Fitting a nanobody to an Hpt domain

How does a binder cover a patch of greasy side chains when charged and polar groups sit right beside it? That is the problem posed by this site on an Hpt domain-containing protein from unclassified Lachnospiraceae. All structures and outcomes here are computed, so they are plausible but have not been checked by experiment.

Target: MDLQTKMRLERLGMDVPSTLARFLDNEKMLIKFLKKFEADDNMVKLTAAIKGGDVKTAFEAAHVLKGISANLSLGNLNTLISEQTELLRKEHLTQAGKMLPEVQEAYDEAKQIISILKV

Starting nanobody: EVQLVESGGGLVQAGESLRLSCAASGSISDDYKIGWYRQPPGKQREGVAAILEDDLEIYAESVKGRFAISKANAKNTVYLQMNSLRPEDTAVYYCKVFNKKIRYWGQGTQVTVSS

Numbering runs sequentially along each chain, without an antibody scheme. The target offers a loop, F23, L24 and D25, and helical residues including R22, M29, K32, F33, G67, A70 and N71. The nanobody meets them mainly with CDR2, helped by its framework and CDR3. Each candidate carries mutations in the nanobody and is compared with the reference, the best design so far.

In CDR2, E53 rests against target N71 and forms a backbone hydrogen bond with it. Does E53F weaken or strengthen the association with the target?

Prediction: It does neither. The ring keeps both interactions and also reaches target R22 and A70, but the extra contact brings no clear gain. The starting design remains the reference.

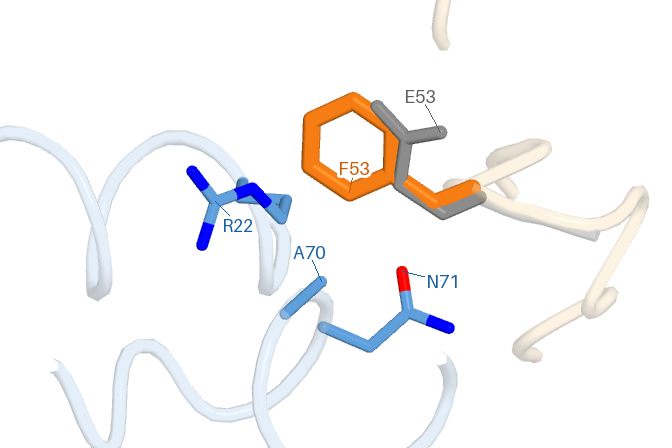
E53F beside target R22, A70 and N71, with the old side chain gray, the new one orange and target residues blue. These views use one predicted model apiece and draw its polar contacts as dashes; the description keeps to bonds found in a majority of the models.

Next door, D54 only grazes target G67. Suppose D54Y were present together with E53F. Would the nanobody become a poorer binder?

Prediction: No, a better one. Y54 lies against G67, while F53 makes the same contacts as in the previous candidate. Since E53F alone is neutral, the tyrosine makes the difference, at least alongside F53. Glycine has no side chain and probably leaves room for a ring to settle on the helix. This pair enters the reference.

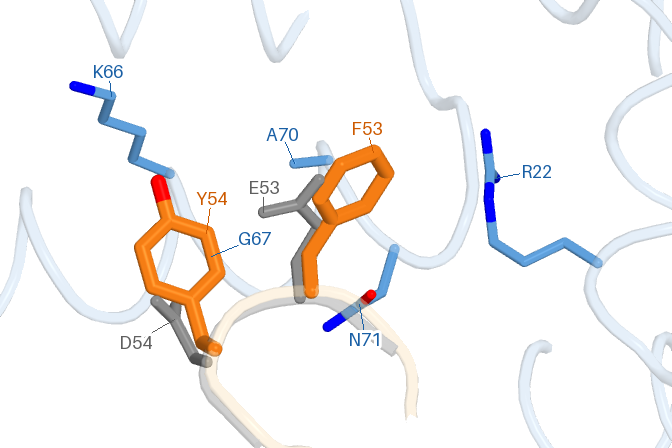
E53F and D54Y with target R22, K66, G67, A70 and N71.

Now Y54 covers target G67, and L56, also in CDR2, touches target N71. Do Y54I and L56D together do anything to binding at all?

Prediction: Yes, they weaken it greatly. The model finds no reliable placement for the nanobody, so there are no new contacts to read. Losing the flat ring or putting a charge in place of leucine could each be responsible.

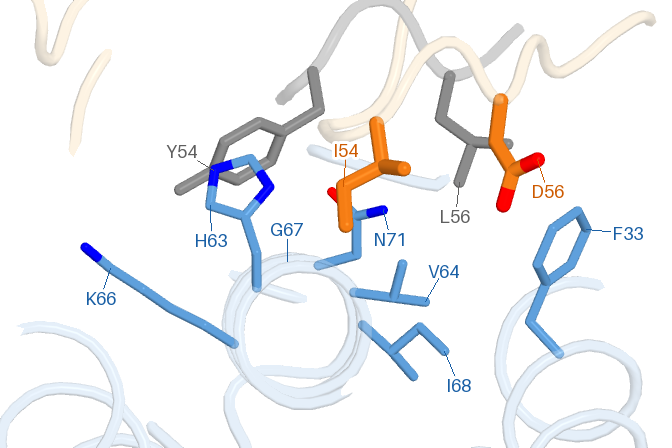
Y54I and L56D with target residues including F33, G67 and N71.

Take that leucine, with its contact to target N71, on its own. Is the effect of L56F on affinity positive, negative, or null?

Prediction: Null. The phenylalanine leaves N71 for target F33, apparently trading one contact for another of similar worth. The reference keeps L56.

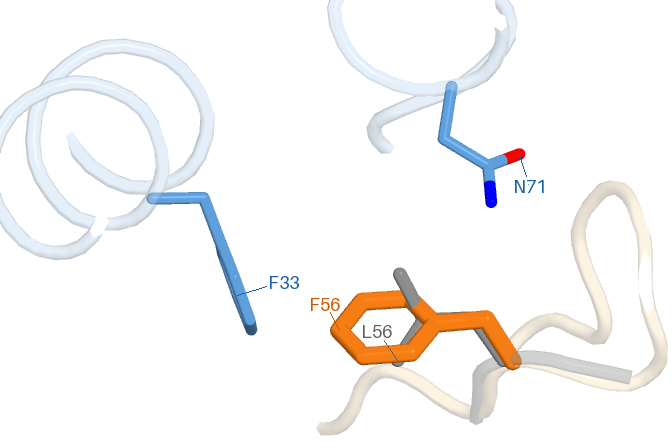
L56F with target F33 and N71.

F53 touches target R22, A70 and N71, while Y59, at the end of CDR2, just brushes target M29. Does combining F53S with Y59D weaken or strengthen the association?

Prediction: It weakens it. S53 keeps only the backbone hydrogen bond to N71, and D59 makes glancing contact with target M29 and K32. Lost nonpolar surface is a plausible cause, though we cannot say which ring is missed.

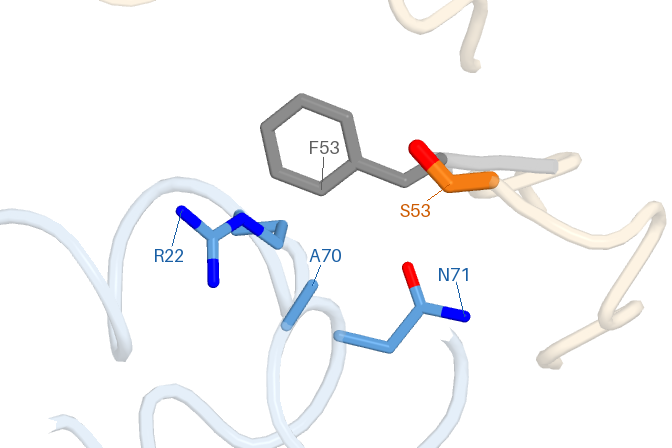
F53S with target R22, A70 and N71.

In CDR2, L52 lies against target R22, F23 and N71, and I58 against target F23, L24, M29 and F33. Suppose L52E and I58P were present. Would this be a poorer binder?

Prediction: Yes, a far poorer one, with no dependable bound arrangement. Glutamate brings charge to a greasy patch, and proline restricts the backbone and removes a hydrogen bond donor. Either might undo the interface.

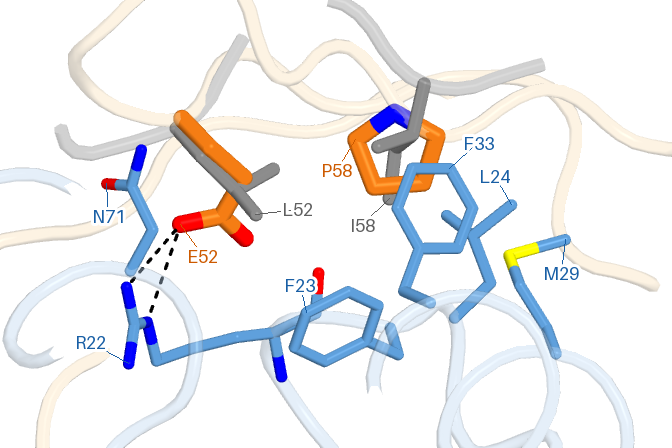
L52E and I58P with target R22, F23, L24, M29, F33 and N71.

K96 in CDR3 forms a salt bridge with target D25, and F53 spans target R22, A70 and N71. Does F53S with K96G do anything to binding?

Prediction: Yes, it weakens it severely. S53 keeps the backbone bond and adds a hydrogen bond to N71, and Y54 gains one to target H63. But the salt bridge disappears, as do the bond from framework Y37 to D25 and the contacts of A50 with target L24 and L56 with N71. The new bonds seem poor compensation for losses on both sides of the site.

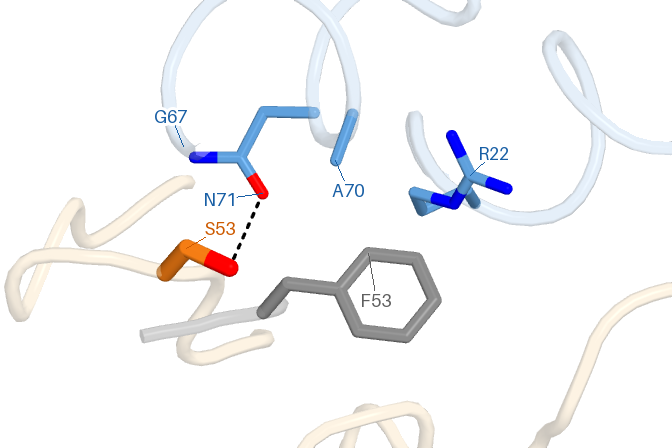
F53S with target R22, G67, A70 and N71.

A50 in CDR2 sits against target L24. Is the effect of A50S, one added oxygen, positive, negative, or null for affinity?

Prediction: Strongly negative. Serine still touches L24 and hydrogen bonds to the backbone of target R22, but Y37 loses contact with L24, and F53 with R22. Probably this spot is too snug and nonpolar for a hydroxyl, which costs energy to take out of water and may shift the fit.

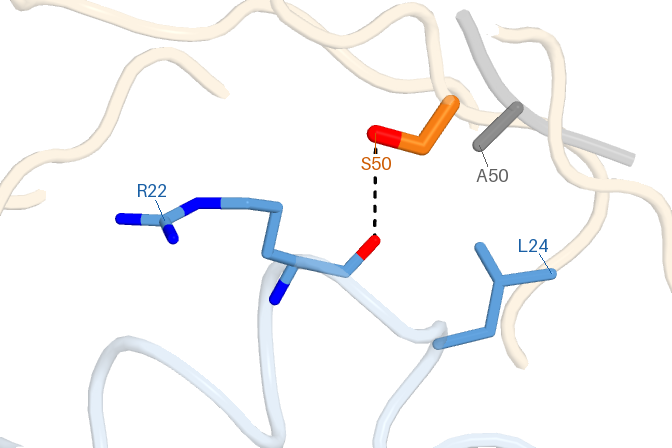
A50S with target R22 and L24.

K33 in CDR1 has no lasting contact with the target, whereas L52 meets target R22, F23 and N71. Do K33Y and L52F together weaken or strengthen the association?

Prediction: They weaken it greatly. F52 keeps the same partners. Y33 lies against R22 and hydrogen bonds to it and to the backbone of target A70, while Y37 and Y54 find new bonds to target A21 and H63, respectively. However, Y37 and A50 both leave target L24, and Y37 loses its bond to target D25. The added bulk may lever the nanobody off that loop.

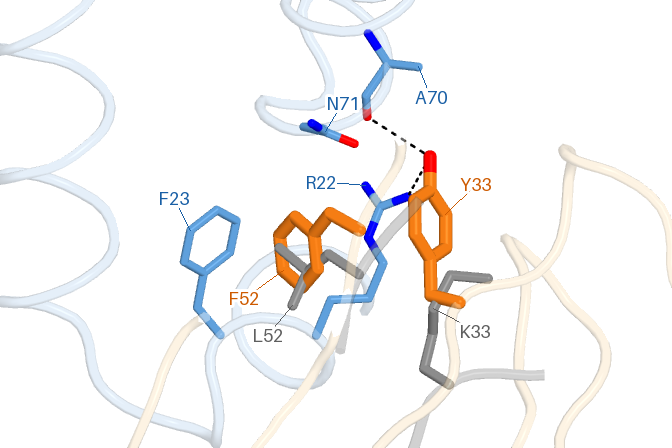
K33Y and L52F with target R22, F23, A70 and N71.

Suppose L52S alone were present, replacing the leucine that touches target R22, F23 and N71. Would the nanobody bind more poorly?

Prediction: Yes, much more poorly. Serine hydrogen bonds to N71 but no longer covers R22 or F23. K33 now touches R22, and A50 loses target L24. The leucine likely fills a space that a small polar group cannot.

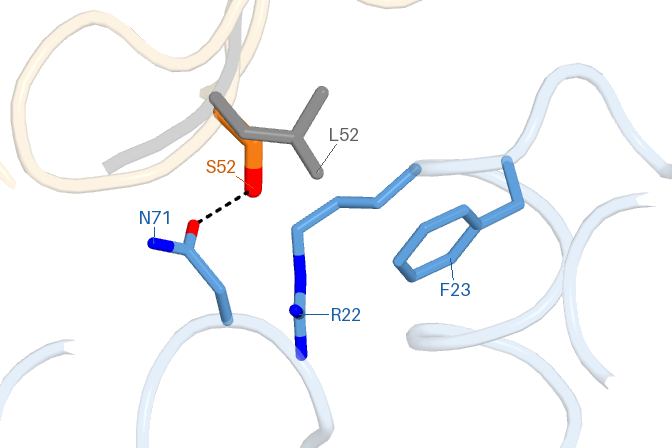
L52S with target R22, F23 and N71.

I58 touches target F23, L24, M29 and F33, and F98 in CDR3 touches target A21 and R22. Do I58V and F98I together do anything to binding?

Prediction: Not really, they are neutral. V58 gives up only L24, and I98 holds R22, which the nanobody's N99 now also touches. F53 loses target A70, and the bridge from K96 to target D25 opens, so that bridge appears dispensable here. Smaller hydrophobic side chains seem adequate, but the reference is unchanged.

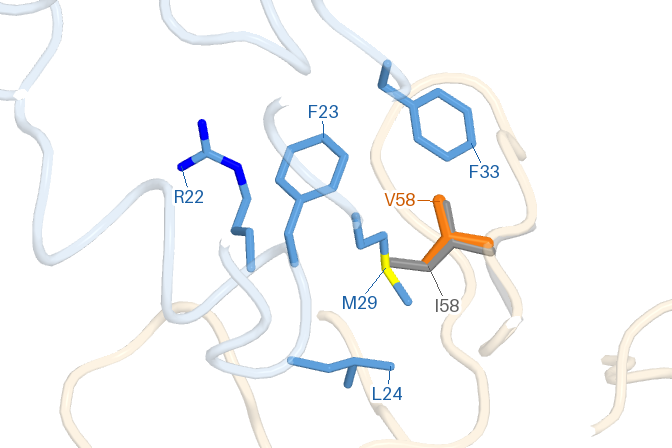
I58V with target R22, F23, L24, M29 and F33.

L52 and F53 share target R22 and N71, with the leucine also reaching F23 and the ring A70. Is the effect of L52I with F53W on affinity positive, negative, or null?

Prediction: Strongly negative, and the model cannot settle on a complex. Both replacements are hydrophobic, so shape is the likelier problem, whether isoleucine's branch near the backbone or tryptophan's larger ring.

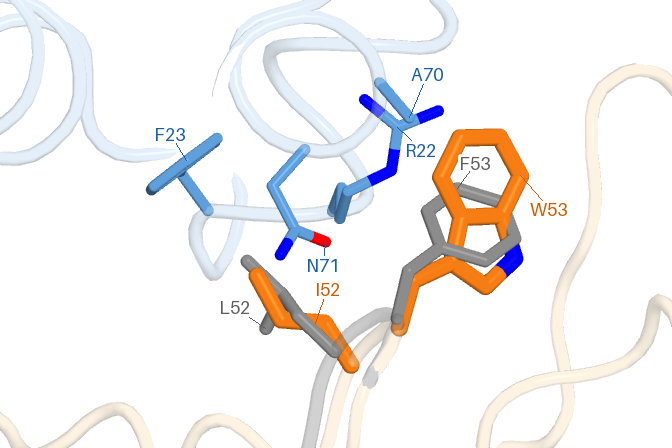
L52I and F53W with target R22, F23, A70 and N71.

Return to K33, which makes no stable contact with the target. Does K33T weaken or strengthen the association?

Prediction: It strengthens it. Threonine only skims target R22, too little to explain the gain. Perhaps it helps to remove a positive charge near that arginine without adding the bulk that tyrosine brings. K33T joins the reference.

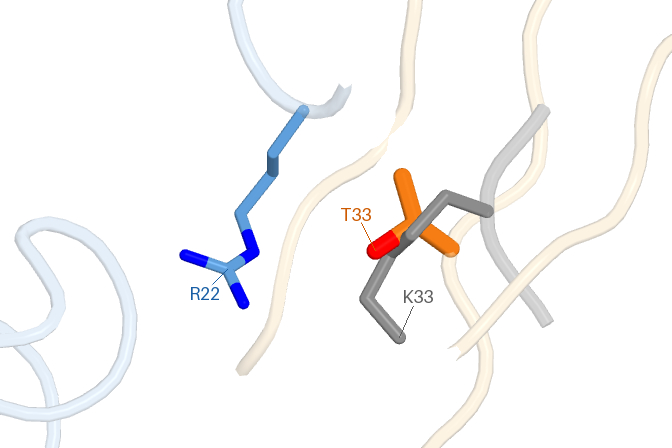
K33T with target R22.

Neither I28 in CDR1 nor K100 in CDR3 touches the target consistently. Suppose I28L and K100G were present. Would this become a poorer binder?

Prediction: No, a better one. L28 stays clear of the target, and G100 just grazes target S18. Elsewhere, T33 settles onto target R22, F98 reaches S18, and K96 hydrogen bonds to the backbone of target A21, while L52 loses target N71. The loops may be seating differently, though neither mutation can be credited alone. Both are carried forward.

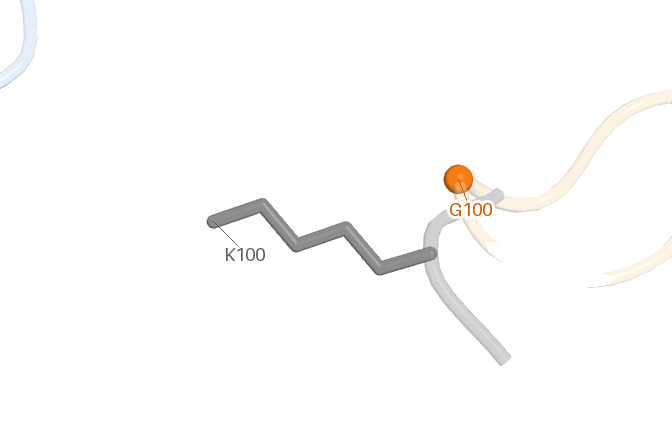
K100G, with no target residue near enough to be drawn.

In this reference, L56 touches target F33 and N71, and F98 touches target S18 and A21. Does L56F with F98I do anything to binding?

Prediction: Yes, it weakens it. F56 keeps only F33, and I98 only A21. L52 regains N71, and K96 swaps its bond to A21 for a bridge to target D25, while R103 in CDR3 loses both A21 and D25. Each mutation appears earlier in a neutral candidate, so tolerance seems to depend on the surrounding sequence.

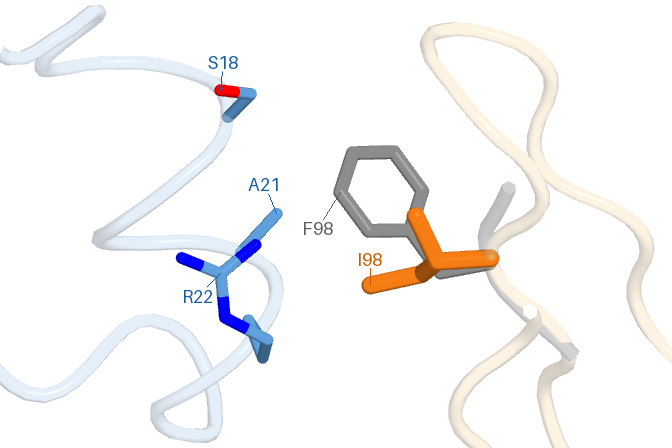
F98I with target S18, A21 and R22.

N99 in CDR3 has no persistent target contact, and L56 still lies against target F33 and N71. Is the effect of L56F with N99Q on affinity positive, negative, or null?

Prediction: Strongly negative. F56 merely brushes N71, and Q99 finds no steady partner. F53 loses target A70 and R103 loses target A21, although L52 regains N71 and the nanobody's K96 and K101 form salt bridges with target D25 and D15. These contacts do not readily explain so large a drop.

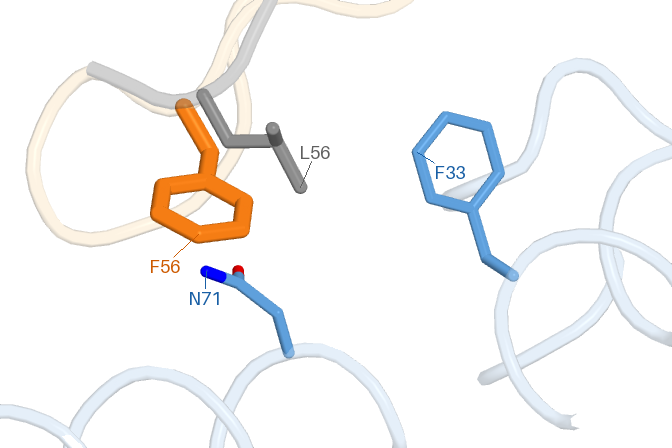
L56F with target F33 and N71.

R103 touches target A21 and forms a salt bridge with target D25, while F53 covers target R22, A70 and N71. Do F53E and R103H together weaken or strengthen the association?

Prediction: They weaken it greatly. E53 only grazes N71, and H103 only grazes A21, with the bridge gone. Y54 picks up A70 and a backbone bond to N71, and L52 regains N71, but K96 loses its bond to A21. Glutamate and phenylalanine perform alike at 53 in the starting design, which casts suspicion on R103H, although the background has since changed.

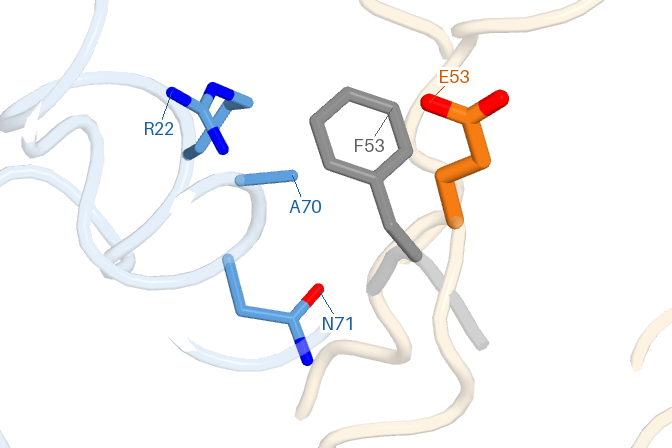
F53E with target R22, A70 and N71.

The best design overall carries I28L, K33T, E53F, D54Y and K100G. It is predicted to bind far better than the start, and its interface is modelled with confidence.

Final nanobody: EVQLVESGGGLVQAGESLRLSCAASGSLSDDYTIGWYRQPPGKQREGVAAILFYDLEIYAESVKGRFAISKANAKNTVYLQMNSLRPEDTAVYYCKVFNGKIRYWGQGTQVTVSS

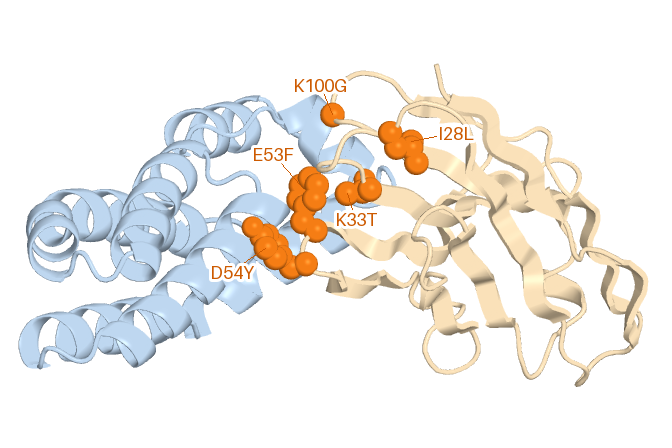
The final complex, with the target pale blue, the nanobody pale orange and side chains that differ from the start as orange spheres.

So what does this target want? The predictions favor a closely fitted nonpolar core: alanine at 50 beside Y37 on target L24, leucine at 52 over target R22 and F23, and an aliphatic side chain at 58 against target F23, M29 and F33. Next to it they favor the aromatic pair F53 and Y54 over target A70, N71 and G67, leucine at 56, and threonine rather than lysine at 33 near target R22.

At the edges, the favored design, which includes the L28 and G100 pair, sets F98 on target S18 and A21 and bonds K96 to the backbone of A21. It answers target D25 with Y37 and R103, and target K32 with framework E61. The predictions argue against polar side chains at 50 and 52, even ones that gain a hydrogen bond, and, less directly, against reshaping 52 or adding bulk that pulls the nanobody away from target L24.